A minibinder on a homeodomain-like protein, one variant at a time

The surface this binder covers is a set of short helices rich in leucine and valine, bordered by loops that offer exposed backbone and several charged side chains. It belongs to a homeodomain-like domain-containing protein from Solirubrobacter. The binder has 86 residues and meets it mainly with beta strands and loops. All structures and outcomes here are computed, and none has been checked by experiment.

Target sequence: MSPAAGRILTELQRALTASEPLDALAALTQLRAALDTYEHEQVRRALAQGESFAAIAREVGISRQAAHRRYRGLAAAPTFTPQTLRVLQLARGEAARLDADVVEVEHVVRVLVGRAHPSPAGTGPTQIGPRLRAILRELDRPIEVDDVRRALQAAVAV

Starting binder: MSERELRHMEILYADGSVHIIFERPASPGESAVVFLRVDADGNPVGGIRYVVDVETLEIVRREVLSLEETQAELDRYRAELEAAAA

Computed backbone of the complex, before any changes:
């Protein structure tokens, strides 16, 4: 049982058995805090088990956008396979060759159709453009811009 | 065993879901670059197909996939992945 679950039980009992109103209010304040901690623990576990923000939002009774804001940072960072890092490195090189400030869909497309040029590690922009970001978000998977930026920066010659 | 070049990338989420982006031949002179989302149970969630002119490298159309079309693309990807591993 998590420490927050234990605090919930303790403070609930204190609140319900308090003989003085101020003691009940103090316990309720602590109970509310323990509930919030436990809620965040369960959301983190749900995300780790594969539940979507949409499913979490439905259970909590808030919008999907509100769930993203409330539970920002609880999702584990995505994992990029070695193949993915190679594709991203080549896409950065294509963006640089085409004098682009960001990596966009067209740069990834060029790599995947086999038309990318070799490039040195660390060549090219490290931020993704709005169209590529929209595609990743449109498929309803919460990818943080920093996760993709870190993957682009980590893309080195293999 | 020879390594076939399957042009793809995957983004793996802690929840077990995956974004798959892969290339396959389409009509003559065209390639498809397909963006798929697969949930933790292995079921398709959605997809977008970019049809590319292979000579100009221009994206000539963008197609939002039905779930049936997304499943078909996922099956193609899985078959290509298996063939590349052979």

Mutations are always in the binder, and each variant is built on, and compared with, the current lead, the best design so far.

What happens when Arg24Ser and Ile59Tyr enter the starting design? Arg24, in strand 2, has no lasting contact with the target, while the loop residue Ile59 only grazes target Val105 and Val109.

Prediction: The variant comes out ahead and becomes the current lead. Neither new side chain holds a contact. Elsewhere, binder Phe35 and Tyr50 settle against target Val105 and Val109 respectively, Glu55 gains a backbone hydrogen bond to target Arg115, and Glu23 leaves target Leu112. The benefit may be indirect, and neither mutation can claim it alone.

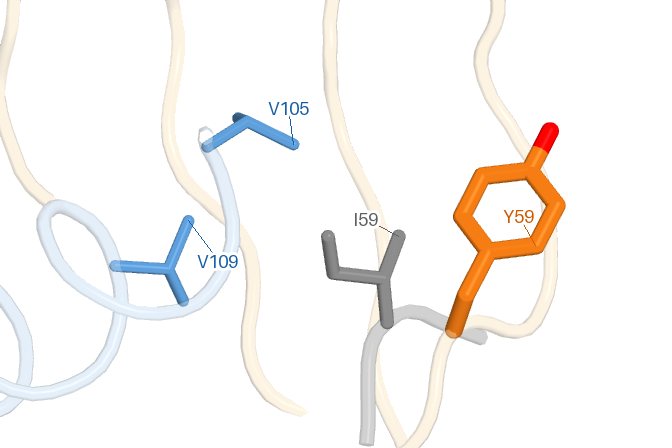
Ile59Tyr beside target Val105 and Val109, with the old side chain gray, the new one orange and target residues blue. The close-ups each come from a single predicted structure, whose polar contacts are dashed; the discussion ignores those that don't recur across predictions.

How do Ile11Arg, Leu36Gln and Leu57Tyr fare together? Ile11, in strand 1, rests on target Pro78 and Phe80. Leu36, in strand 3, brushes target Leu139, and the loop residue Leu57 lies against target Arg110, Val113 and Arg115.

Prediction: The combination is predicted to be severely damaging, with no reliable placement of the binder. Putting a charge against proline and phenylalanine is a plausible cause, but three hydrophobic side chains change at once.

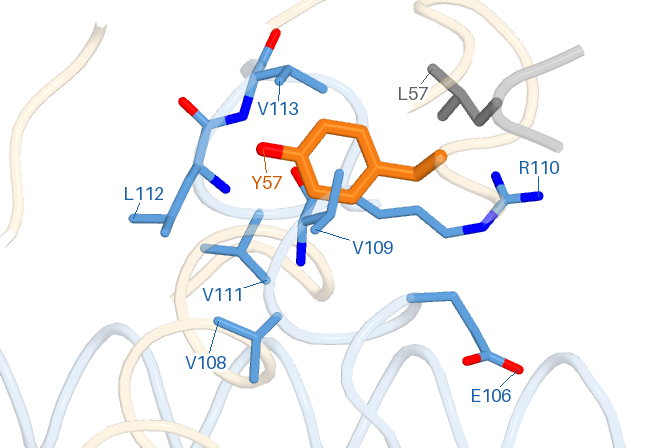
Leu57Tyr, laid onto the earlier design's pose, with target residues Glu106 and Val108 through Val113.

What about Glu23Ala, Glu80Ala and Ala86Ser? Glu23, in strand 2, contacts target Val113. Binder Glu80, in helix 2, and Ala86, at the chain's end, make no regular contact.

Prediction: This variant outperforms the current lead in silico, and all three mutations are carried forward. Ala23 lightly touches target Leu112, and the other two stay off the interface. Removing a carboxylate from a hydrophobic patch probably helps, although that change is not tested alone.

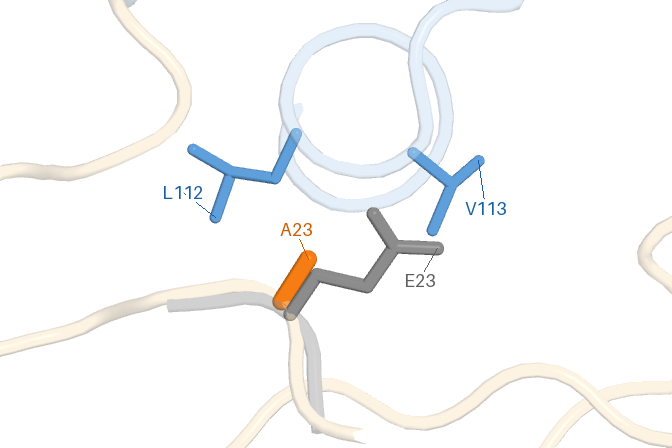
Glu23Ala with target Leu112 and Val113.

Where do Asp15Ile and Ile21Thr take the design? Asp15, in a loop, forms a salt bridge with target Arg141, and Ile21, in strand 2, leans on target Leu112.

Prediction: The pair falls far behind in the prediction, and the binder shifts. Ile15 holds no contact, and Thr21 only skims target Thr84, Val108 and Leu112. Binder Ser17, His19 and Phe35 find new contacts, but Met9 loses target Thr84, Val87 and Leu88. The missing charge pair, the smaller and more polar residue at 21, or both may unseat the binder.

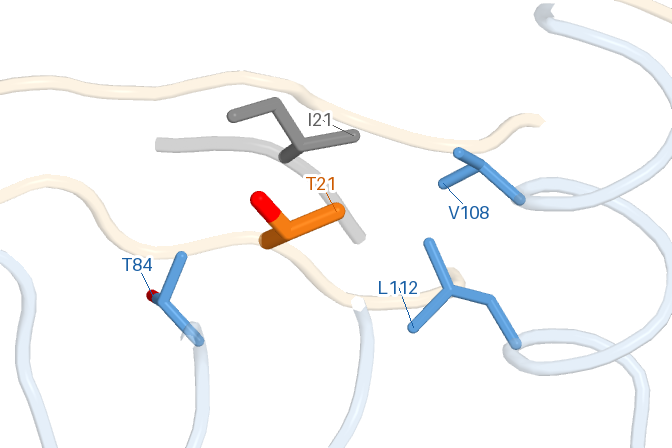
Ile21Thr with target Thr84, Val108 and Leu112.

What follows from Glu3Gln with Leu57Ile? Glu3, in helix 1, has no stable partner on the target, and Leu57 now rests on target Arg110 and Arg115.

Prediction: The variant is greatly inferior by the score and finds no dependable binding position. Isoleucine branches closer to the backbone than leucine, which might disturb this loop. Suspicion falls on position 57 because it touches the target, but Glu3Gln cannot be excluded.

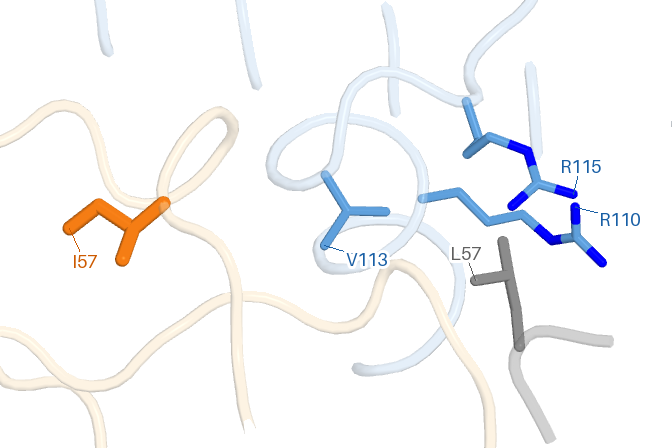
Leu57Ile, laid onto the earlier design's pose, with target Arg110, Val113 and Arg115.

How does the interface respond to Tyr13Asn and Val45Leu? Tyr13, in strand 1, lies against target Pro78 and Arg141, while Val45, in strand 4, has no persistent contact.

Prediction: The variant underperforms in silico. Asn13 just reaches target Pro78, Leu45 stays clear, and binder Ala14 picks up target Ala76. An aromatic ring offers a broad face to both proline and arginine, and asparagine is probably too small to replace it.

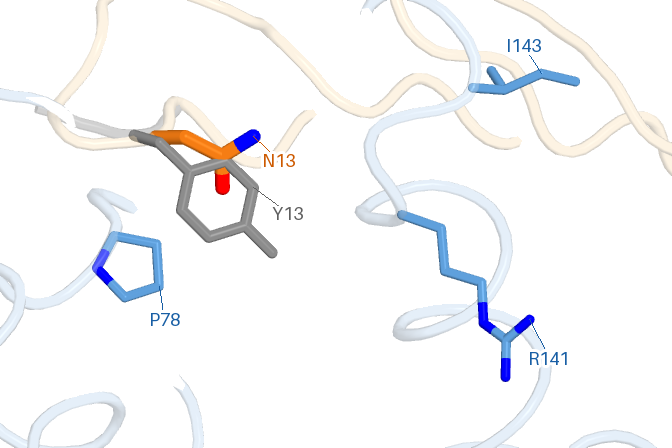
Tyr13Asn with target Pro78, Arg141 and Ile143.

And Tyr59Ile, which restores the starting residue? Tyr59 makes no sustained contact from its loop.

Prediction: The reversal is predicted to be advantageous and enters the current lead. Ile59 packs against target Val105, suggesting that a compact aliphatic group suits this spot. Binder Leu6 gains a backbone hydrogen bond to target Gln83, Tyr50 bonds to target Glu138, and Ala23 settles on target Leu112, while Ile21, Phe35 and Arg37 each give up a packing contact. The earlier gain may therefore have come from Arg24Ser, though the background has since changed.

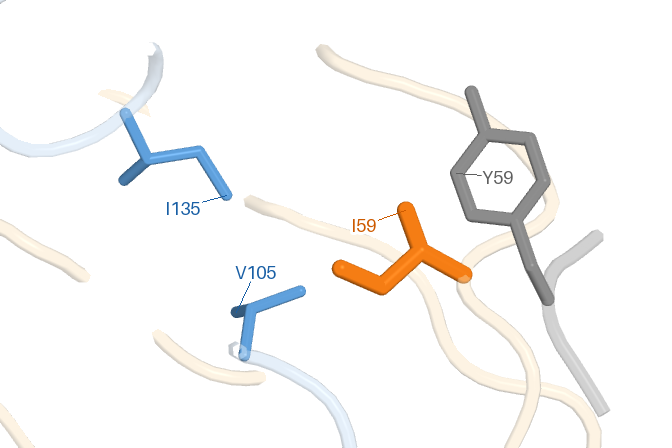
Tyr59Ile with target Val105 and Ile135.

What does His19Ile do alone? His19, in strand 2, nestles against target Leu139, Arg141 and Ile143 and hydrogen-bonds to the backbone of Arg141.

Prediction: It comes out behind. Ile19 keeps target Leu139 and Arg141 but loses Ile143 and the hydrogen bond. Binder Leu6 also loses its bond to target Gln83, and Arg37 its packing on target Arg141. The site seems to favor a ring that can both pack and hydrogen-bond.

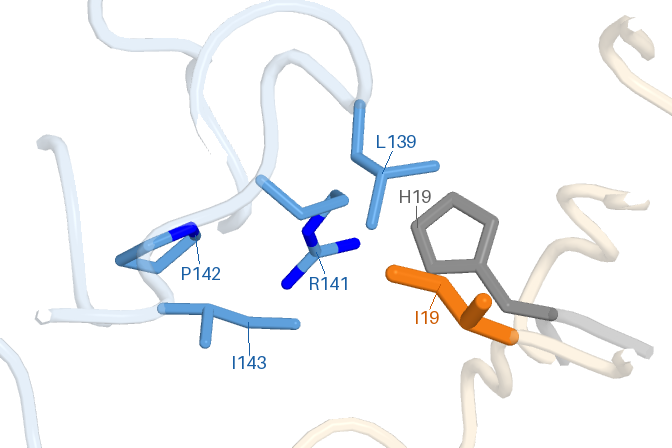
His19Ile with target Leu139, Arg141, Pro142 and Ile143.

What is the effect of Ala26Val with Thr70Val? Ala26 sits in a loop and Thr70 in helix 2, neither in regular contact with the target.

Prediction: The pair is predicted to be tolerated, with essentially no change, and the current lead stays. Neither valine engages the target, which probably explains the indifference.

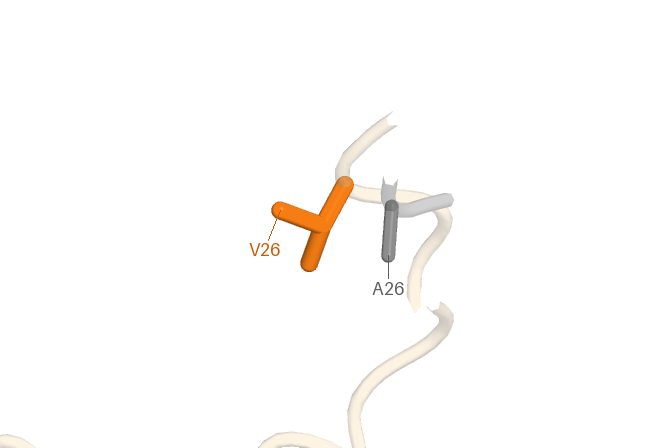
Ala26Val, with no target residue near enough to draw.

How do Met9His, Leu12Thr and Leu57Tyr play out? In strand 1, Met9 covers target Thr84, Val87 and Leu88, while Leu12 pairs its backbone with target Thr79 and packs against Thr79 and Thr81. Leu57 rests on target Arg110 and Arg115.

Prediction: The variant underperforms badly, and no trustworthy complex emerges. Each mutation makes a hydrophobic contact residue more polar, so any could contribute. All three variants altering Leu57 lose their pose, but each carries other mutations too.

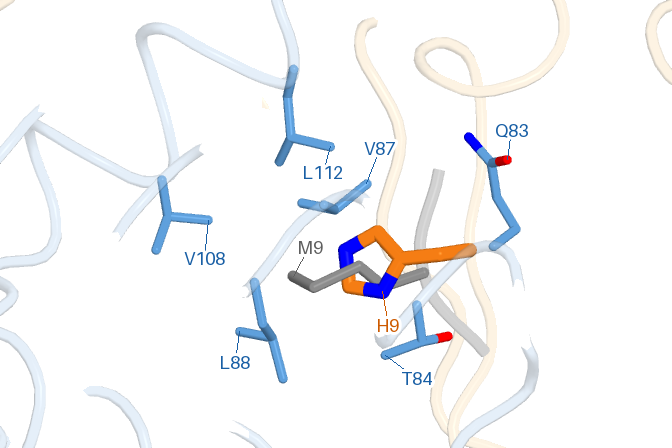
Met9His, laid onto the earlier design's pose, with target Gln83, Thr84, Val87, Leu88, Val108 and Leu112.

What comes of Leu6Ser with His19Phe? Leu6, in helix 1, makes a backbone hydrogen bond to target Gln83, and His19 has its packing and hydrogen bond around target Arg141.

Prediction: This pair lands far behind. Ser6 makes only glancing contacts, including target Gln83 and Val87. Phe19 packs against target Leu139 and Ile143 without a hydrogen bond, and binder Arg37 sits near the like charge of target Arg141. As with isoleucine, losing histidine's polar ring may be costly, though Leu6Ser could account for much of the drop.

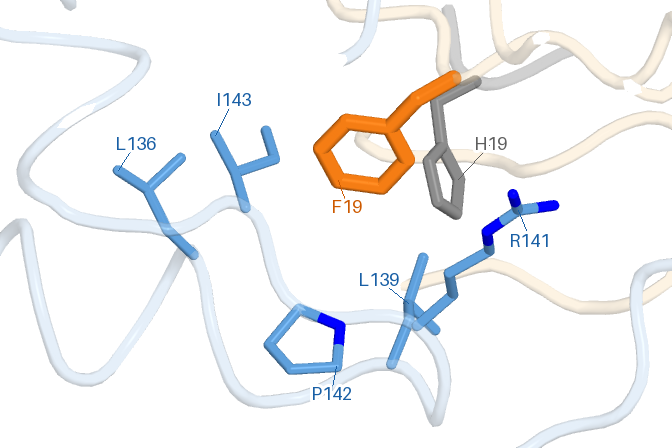
His19Phe with target Leu136, Leu139, Arg141, Pro142 and Ile143.

What of Arg7Tyr, Leu12Ile and Tyr13Arg? The loop residue Arg7 touches target Leu112 and Gly114, close to the positive target Arg86. Leu12 lies on target Thr79 and Thr81, and Tyr13 on target Pro78 and Arg141.

Prediction: The trio is inferior by the score. Tyr7 adds contacts with target Val87, Leu90 and Val111. Ile12 keeps the backbone pairing but stops packing on target Thr79. Arg13 bonds to the backbone of target Pro142, yet it and binder Arg37 sit near target Arg141, and binder Leu6 and Ser17 lose their hydrogen bonds. Repulsion and lost packing may outweigh whatever Tyr7 offers.

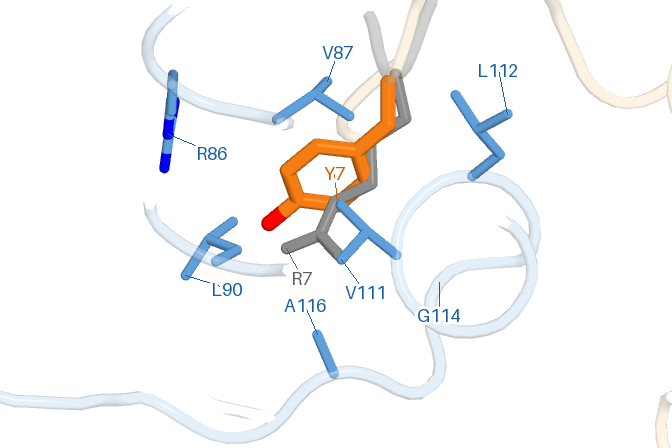
Arg7Tyr with target Arg86, Val87, Leu90, Val111, Leu112, Gly114 and Ala116.

What does Leu12Phe do by itself? Leu12 provides both backbone pairing with target Thr79 and side-chain packing on Thr79 and Thr81.

Prediction: The mutation is predicted to be highly damaging. Phe12 retains the pairing and target Thr81 but, like isoleucine, loses the packing on Thr79, and binder Ser17 again loses its bond to target Arg141. Leucine's shape seems to matter, although these modest changes do not fully explain so large a drop.

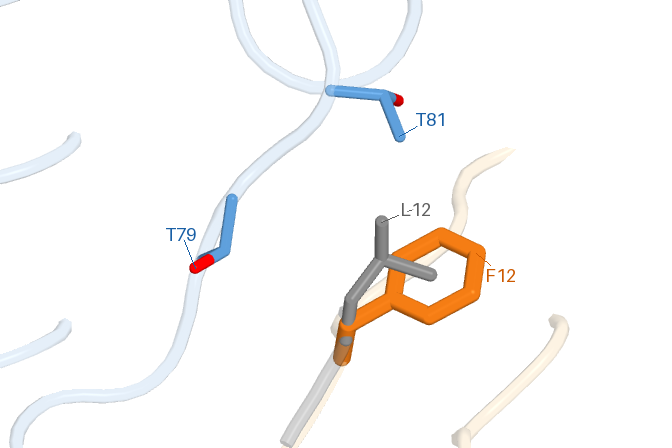
Leu12Phe with target Thr79 and Thr81.

How do His8Tyr and Tyr50Lys compare with the current lead? His8, in a loop, touches target Gln83. Tyr50, in strand 4, packs against target Ile135 and hydrogen-bonds to Glu138.

Prediction: The two designs come out about level, so the current lead is kept. Tyr8 still contacts target Gln83, while Lys50 gives up target Ile135 and forms a salt bridge with Glu138. The charge pair may offset the lost packing.

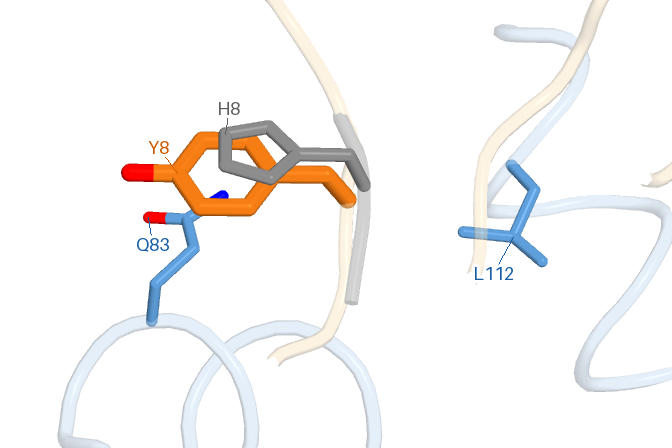
His8Tyr with target Gln83 and Leu112.

What happens with Tyr13Leu and Tyr50Ala? Tyr13 spans target Pro78 and Arg141, and Tyr50 engages target Ile135 and Glu138.

Prediction: The variant underperforms by a wide margin. Leu13 keeps only target Pro78, and Ala50 holds no contact. Binder Arg62 gains target Ile135, but Leu12 loses target Thr81 and Ser17 its bond to target Arg141. Both missing rings may matter: no replacement at 13 packs on Arg141, and alanine, unlike lysine, offers Glu138 nothing.

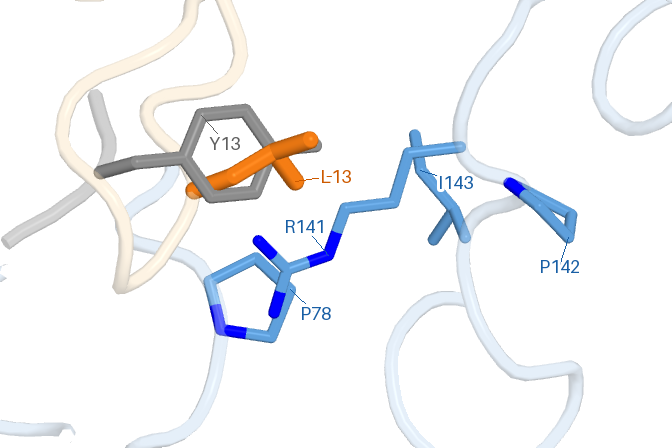
Tyr13Leu with target Pro78, Arg141, Pro142 and Ile143.

The best design overall is the one produced by restoring Ile59. It carries Glu23Ala, Arg24Ser, Glu80Ala and Ala86Ser, comes out far ahead of the start in the prediction, and has a confidently modelled interface.

Final binder: MSERELRHMEILYADGSVHIIFASPASPGESAVVFLRVDADGNPVGGIRYVVDVETLEIVRREVLSLEETQAELDRYRAALEAAAS

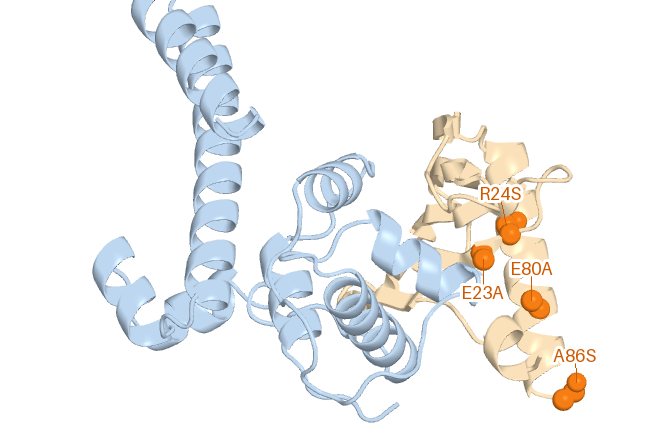
The final complex, with the target pale blue, the binder pale orange and the side chains that differ from the start as orange spheres.

What, then, does this target want? The predictions favor a binder strand paired with the backbone of target Thr79 and Thr81, with leucine at 12 and hydrophobic Met9 and Ile11 beside it. Around target Arg141 they favor an aromatic Tyr13, the hydrogen-bonding His19 and an acidic Asp15. Against the target's helices they favor aliphatic residues: Ala23 at Leu112 and Val113, Ile59 at Val105, and Leu57 along Arg110 and Arg115. Binder position 50 appears to need a partner for target Glu138, whether tyrosine or lysine.

The preferences at binder positions 12, 19 and 59 rest on single mutations, while the others are inferred from combinations. The predictions argue against extra positive charge near target Arg141, polar replacements in hydrophobic contacts, and the assumption that one hydrophobic side chain can stand in for another.